The starting design was a 79-residue minibinder against a DUF2922 domain-containing protein from Thermotogota. All structures and binding effects described here were computed; none were measured.

Target sequence: MKTLNMRWYDAAQGKSKGLILRSPKDGLTQAEVQNVMDALVSLKVVPSNYVTDYASVIDKATNELFNLI

Starting binder sequence: GISARHIVKGDDGNRYELIAEYDSNSKILEVRMRIVGKNRWLEAPYQGIDNFNPFDKSKVIKIIRQLLLESSYPVVNLQ

This is the structural model for those sequences.
């Protein structure tokens, strides 16, 4: 399963806010992700005292050992 | 929690169901979109949201427009 994990940080409070987008598109660039994260701050979904901090694409593999049904 | 459902037309001629759910206790805002009657969703939970009005249709649309730029969900211009 592939997720895009985005985080904003407020150094004054020592707090983070997170957003997880399921099934992100392939080939996302740093600029594309930063632009969206900045737009979400501008829309006030993320408060303006939080700054863009981190984003990663996480792709987790599952090794199913058994499924008895 | 407080939940709102919005029906929006896409430039592809489809009707889209937008769902915003906000729980002030957990501070989680979940935003979802699909074509009405289809099983494929764009889904994005936000954590640490201090306040949000799910009935603010224009803000829900604007959020989803941004998420579409990063999602594998088929691109559409919501009207």
């Amino acid at each position: 399963m592939k997720t895009l994990n985005m985080r904003w940080y407020d150094a004054a409070q020592g707090k983070s806010k997170g957003l997880i987008l399921r099934s992100p598109k392939d080939g996302l660039t740093q600029a594309e992700v930063q632009n969206v994260m900045d737009a979400l701050v501008s829309l006030k979904v993320v408060p303006s005292n939080y700054v863009t901090d981190y984003a990663s694409v996480i792709d987790k593999a599952t090794n199913e050992l058994f499924n008895l049904i | 929690g407080i939940s709102a459902r919005h029906i929006v037309k896409g430039d592809d001629g489809n009707r889209y169901e937008l769902i915003a759910e906000y729980d002030s206790n957990s501070k989680i805002l979940e935003v979802r979109m699909r074509i009405v009657g289809k099983n494929r969703w764009l889904e994005a939970p936000y954590q640490g949201i201090d306040n949000f009005n799910p009935f603010d249709k224009s803000k829900v649309i604007k959020i989803i427009r941004q998420l579409l730029l990063e999602s594998s969900y088929p691109v559409v211009n919501l009207q």

The binder's fourth strand paired with a target strand through backbone hydrogen bonds to Gly18, Ile20 and Arg22. Beside it, the binder's helix lay against the target helix bearing Val36, Ala39 and Leu43. Salt bridges to target Lys17 and Arg22 flanked the paired strands.

## Phenylalanine at 46

The candidate with phenylalanine in place of Tyr46 was predicted to bind far better than the start, and became the best design so far. Both rings rested against target Leu19, Leu40 and Val45, and binder Gln47 now also touched target Gly18. The rings differ only by a hydroxyl, which was probably costly to bury among these nonpolar side chains.

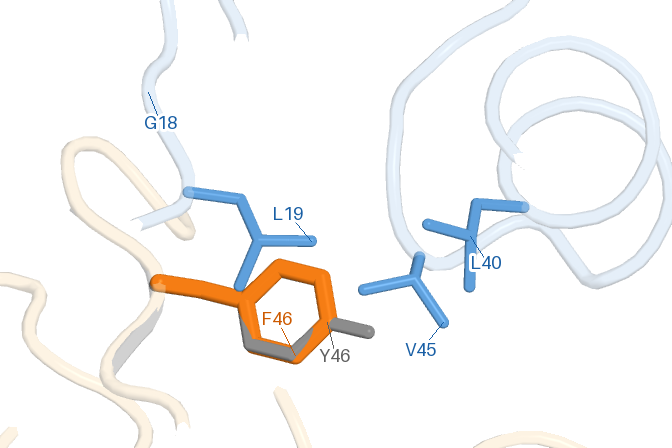
Phenylalanine (orange) in place of Tyr46 (gray), with target Gly18, Leu19, Leu40 and Val45 (blue). Each close-up shows one of several predicted models, with close polar atoms joined by dashes; only those that persist from model to model count as bonds in the text.

## Aspartate at 43

With aspartate in place of Glu43, the binder was predicted to hold the target far less firmly. Aspartate formed a salt bridge with target Arg22, but the backbone hydrogen bond to that residue was lost, and binder Glu70 ended up near the like charge of target Glu32. The shorter side chain may have reached the arginine only by straining the strand pairing.

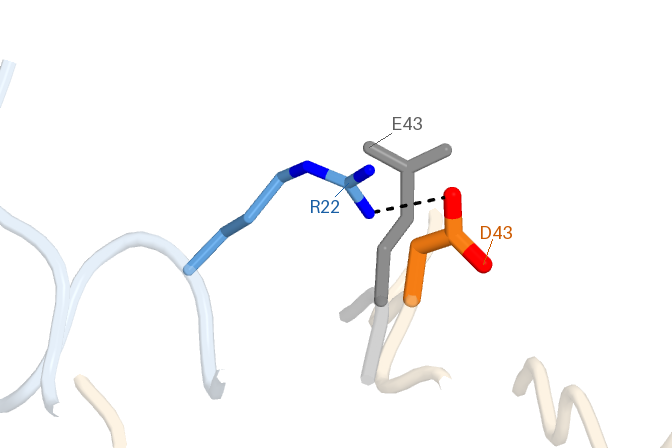
Aspartate in place of Glu43, with target Arg22.

## Asparagine at 42

Asparagine in place of Leu42 made the modelled hold much looser. Leucine had leaned on target Leu21, whereas the polar asparagine found no lasting partner. Binder Ala44 also lost that leucine, and backbone hydrogen bonds to target Ile20 and Arg22 disappeared, suggesting that the nonpolar residue had helped seat the whole strand.

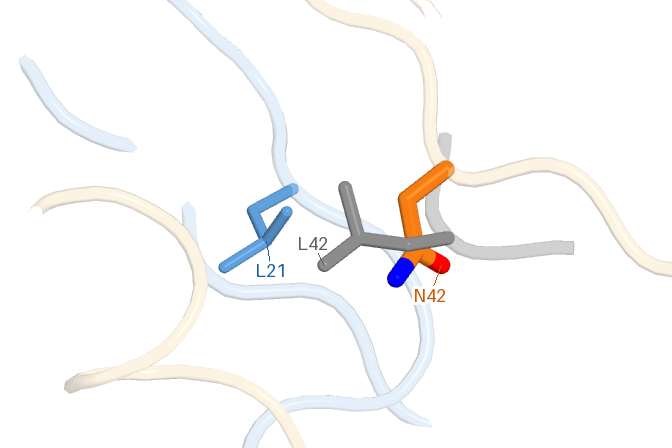
Asparagine in place of Leu42, with target Leu21.

## Methionine at 66

The computed verdict on methionine in place of Gln66 was greatly reduced binding. Glutamine had lain against target Ala39, while methionine reached Leu19 and Val36 instead. Those contacts look chemically suitable and do not explain the loss.

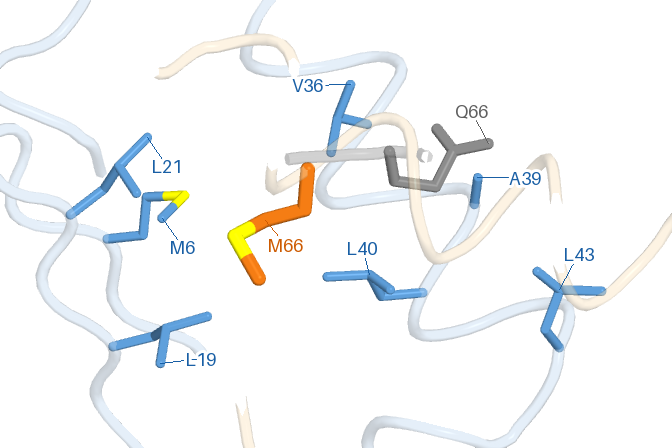
Methionine in place of Gln66, with target residues including Leu19, Val36 and Ala39.

## Lysine at 67

Lysine in place of Leu67 sharply weakened predicted binding relative to the best design so far. Leucine had only grazed target Leu19 and Leu21, yet with lysine the binder could not be placed reliably. A charge was probably hard to accommodate beside those leucines.

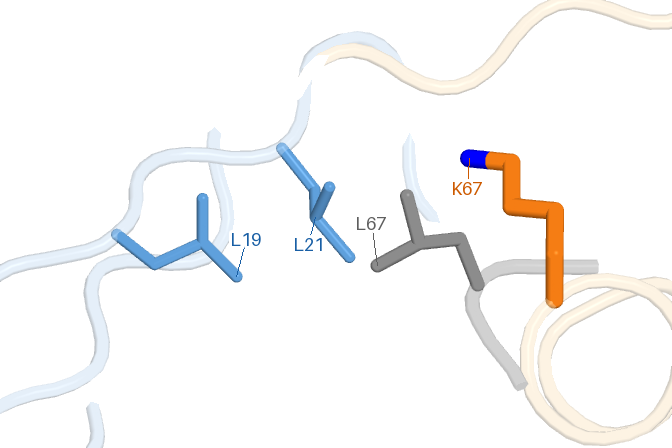
Lysine in place of Leu67, with target Leu19 and Leu21.

## Lysine at 46

The candidate with lysine in place of Phe46 was predicted to bind far worse. No dependable arrangement of the complex emerged, so the new contacts were unknown. The likely cause was trading a ring for a charge at the hydrophobic patch of target Leu19, Leu40 and Val45.

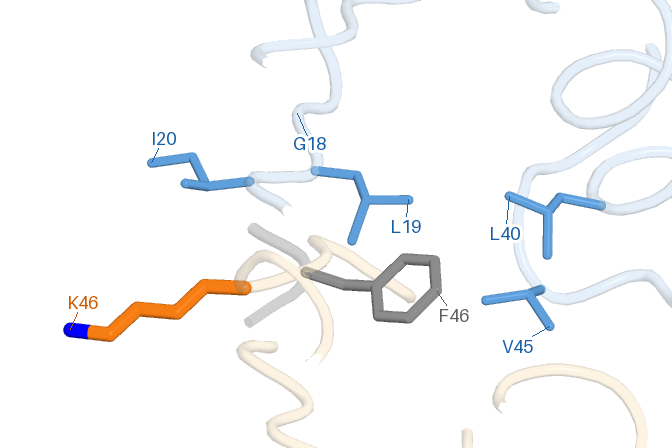
Lysine in place of Phe46, laid onto the earlier design's pose, with target residues including Leu19, Leu40 and Val45.

## Leucine at 70

With leucine in place of Glu70, the binder was predicted to hold more firmly, and the replacement was carried forward. At the end of the binder's helix, glutamate had sat against target Leu4, Leu28 and Val36. Leucine kept those contacts and the backbone hydrogen bond with target Lys25, and added target Met6 and Val33. This greasy pocket appeared to suit a hydrocarbon better than a carboxylate.

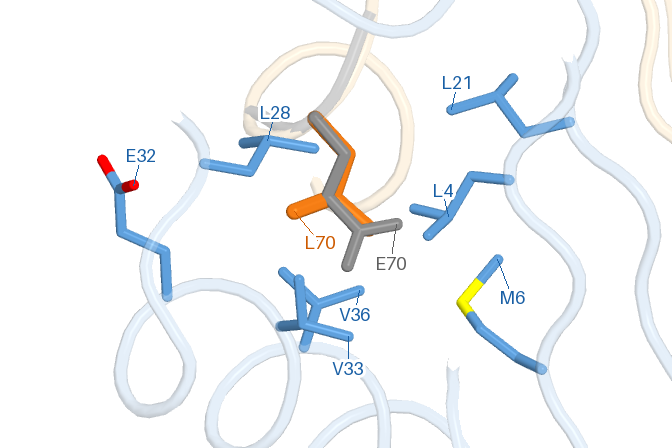
Leucine in place of Glu70, with target residues including Leu4, Met6, Leu28, Val33 and Val36.

## Glutamine at 62

Glutamine in place of Lys62 left the modelled hold about as tight as before, and lysine stayed. Both side chains rested on target Leu43, so the positive charge seemed to matter little.

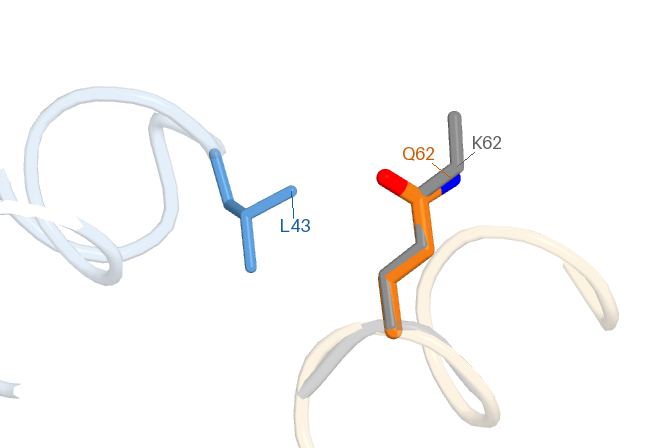
Glutamine in place of Lys62, with target Leu43.

## Tyrosine at 66 and tryptophan at 72

For tyrosine in place of Gln66 together with tryptophan in place of Ser72, the computed verdict was reduced binding. Tyrosine retained contact with target Ala39 and added Leu43. Tryptophan lay against target Ser23 but lacked serine's hydrogen bonds to that residue's backbone. Losing them may have hurt, although neither replacement was tested alone.

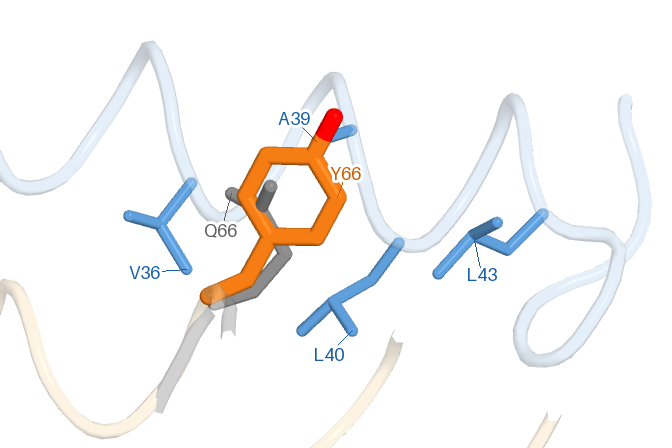
Tyrosine in place of Gln66, with target Val36, Ala39, Leu40 and Leu43.

## Arginine at 67

Arginine in place of Leu67 weakened predicted binding. Where leucine had made only glancing contact, arginine pressed on target Leu21 and hydrogen-bonded to the backbone of target Arg22. However, binder Leu69 lost its hydrogen bond to target Lys25, and binder Leu70 lost touch with target Leu28. As with lysine, a long charged side chain seemed to fit poorly, here perhaps by displacing the end of the helix.

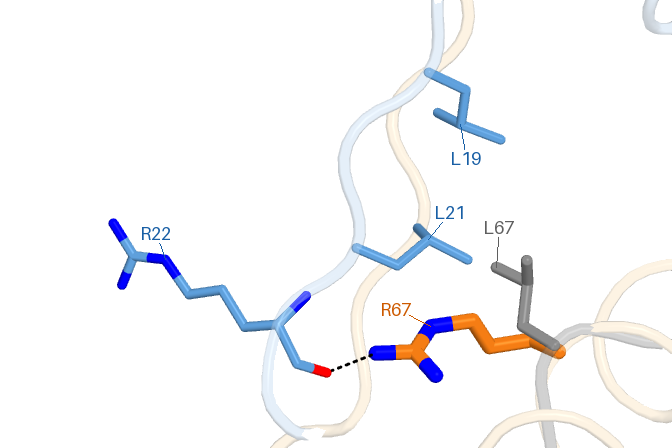
Arginine in place of Leu67, with target Leu19, Leu21 and Arg22.

## Serine at 66 and proline at 71

The candidate with serine in place of Gln66 and proline in place of Ser71 was predicted to bind far worse. The old residues had rested on target Ala39 and Leu21, respectively, while both new ones merely brushed the target. Proline may have distorted the loop after the binder's helix, but its effect could not be separated from that of serine.

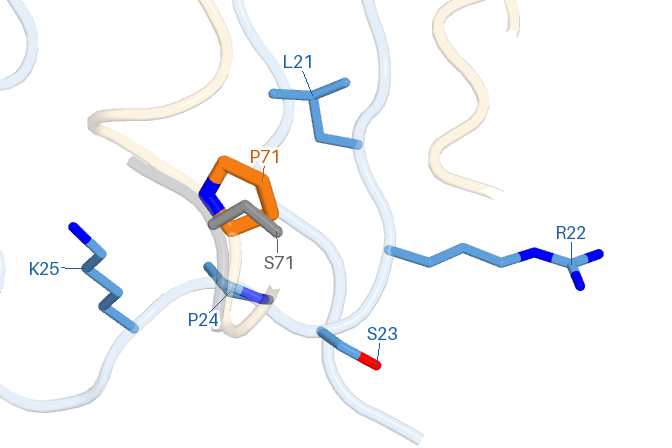
Proline in place of Ser71, with target Leu21 through Lys25.

## Alanine at 66

With alanine in place of Gln66, the binder was expected to hold about as firmly, and glutamine was retained. Alanine gave up the contact with target Ala39 and scarcely reached Val36 and Leu40. Glutamine's packing therefore seemed to contribute little.

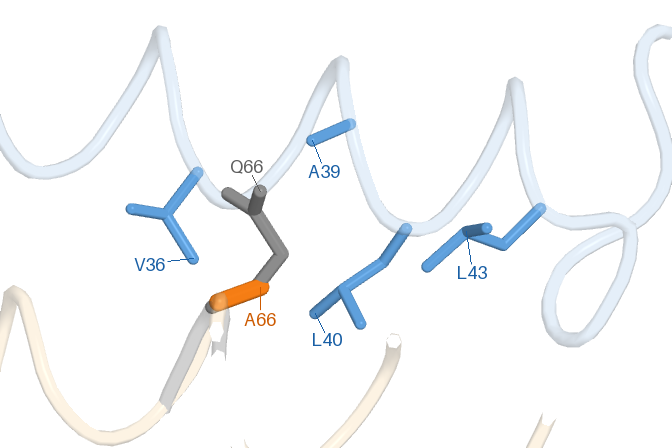
Alanine in place of Gln66, with target Val36, Ala39, Leu40 and Leu43.

## Glutamate at 45 and phenylalanine at 47

Glutamate in place of Pro45 and phenylalanine in place of Gln47 together tightened the modelled hold, and both entered the best design so far. The backbone hydrogen bonds with target Ile20 and Gly18 persisted. Packing against Ile20 passed from the proline to the new ring, and binder Glu43 settled against target Arg22, though binder Leu70 lost contact with target Met6. The ring's cover of the target strand may have helped, as may removing a proline from a binder strand; neither effect was isolated.

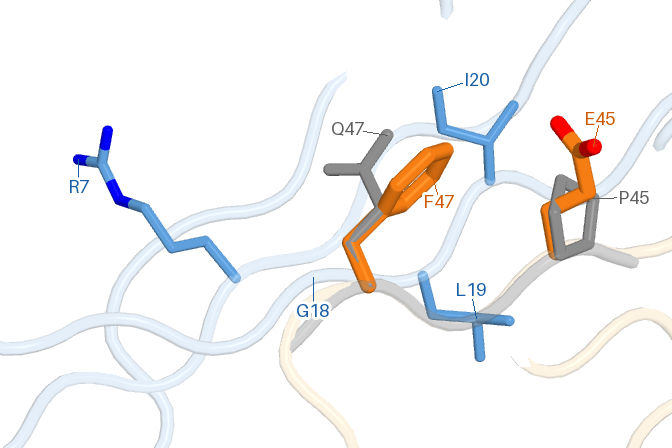
Glutamate in place of Pro45 and phenylalanine in place of Gln47, with target Arg7, Gly18, Leu19 and Ile20.

## Phenylalanine at 44

The computed verdict on phenylalanine in place of Ala44 was essentially unchanged binding, so alanine stayed. The ring kept contact with target Leu21 and added Leu19, and binder Leu67 packed more closely against the target. Binder Glu43 meanwhile lost its salt bridge to target Arg22, which may have offset the extra packing.

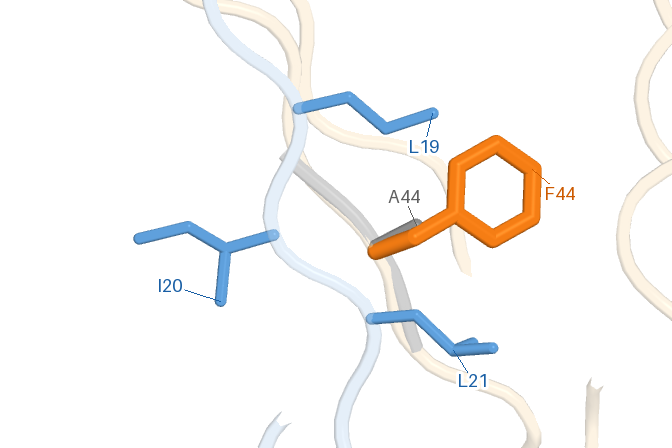
Phenylalanine in place of Ala44, with target Leu19, Ile20 and Leu21.

## Leucine at 44 and tryptophan at 63

Leucine in place of Ala44, combined with tryptophan in place of Ile63, greatly weakened predicted binding. Leucine still met target Leu21, but tryptophan kept only Val45 of isoleucine's target partners, Leu40 and Val45. Binder Phe46 also lost Leu40, and binder Lys59 lost its hydrogen bond to the backbone of target Leu43. Since position 44 had tolerated phenylalanine, crowding by tryptophan was the likelier cause, though unproven.

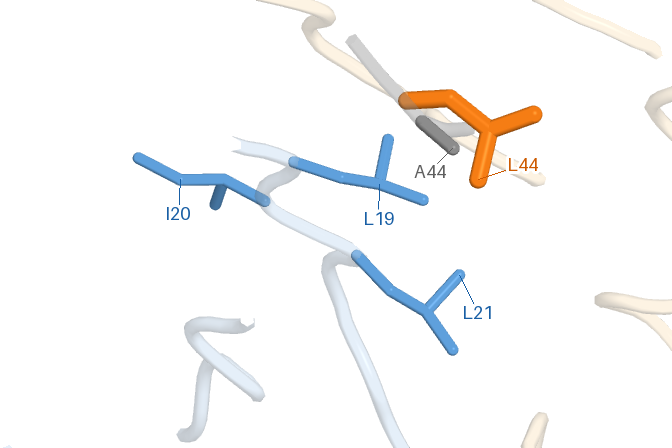
Leucine in place of Ala44, with target Leu19, Ile20 and Leu21.

## Asparagine at 45 and isoleucine at 69

The candidate with asparagine in place of Glu45 and isoleucine in place of Leu69 was predicted to bind about as well as the best design so far, and was not kept. Asparagine preserved the backbone pairing with target Ile20, and isoleucine preserved both the hydrogen bond to target Lys25 and the contact with target Val36. These hydrogen bonds used the binder's backbone, which may explain the tolerance.

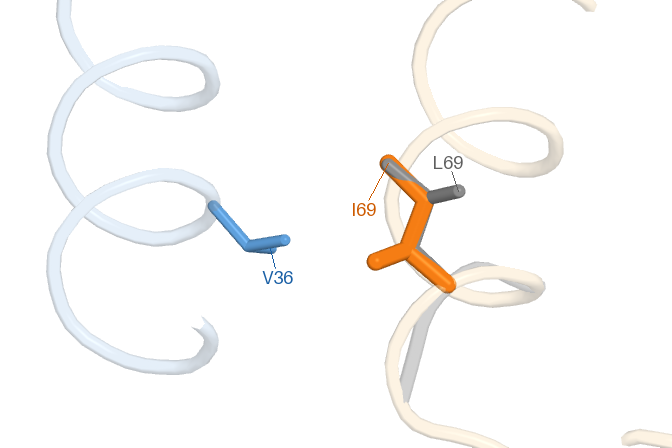
Isoleucine in place of Leu69, with target Val36.

## The resulting design and the target's preferences

The best design overall carried phenylalanine in place of Tyr46, leucine in place of Glu70, glutamate in place of Pro45 and phenylalanine in place of Gln47. It was predicted to bind far better than the start, and its interface was modelled with confidence.

Final binder sequence: GISARHIVKGDDGNRYELIAEYDSNSKILEVRMRIVGKNRWLEAEFFGIDNFNPFDKSKVIKIIRQLLLLSSYPVVNLQ

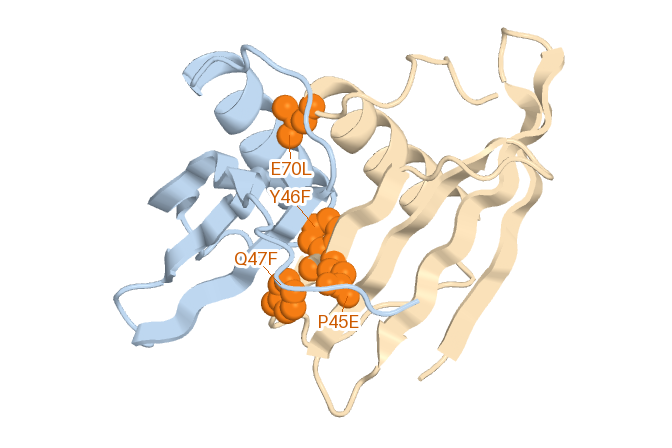
The whole final complex, with the target pale blue, the binder pale orange and side chains that differ from the start as orange spheres.

The predictions favored a binder strand paired through positions 43, 45 and 47 with target Arg22, Ile20 and Gly18, supported by two nonpolar anchors. These were Phe46, against target Leu19, Leu40 and Val45, and Leu70, in the pocket of target Leu4, Leu28, Val33 and Val36. Along the binder strand, they preferred leucine to asparagine at 42, glutamate to aspartate at 43, and Glu45 with Phe47 as a pair.

They disfavored charge at binder positions 46 and 70, positive charge at 67, a hydroxyl on the ring at 46, and methionine at 66. Tryptophan at 63 or 72 and proline at 71 were suspect, but only on the evidence of paired replacements. Phenylalanine at 44, glutamine at 62 and alanine at 66 made little difference. Overall, the predictions favored covering the target's hydrophobic patches with nonpolar side chains that left the backbone hydrogen bonds intact.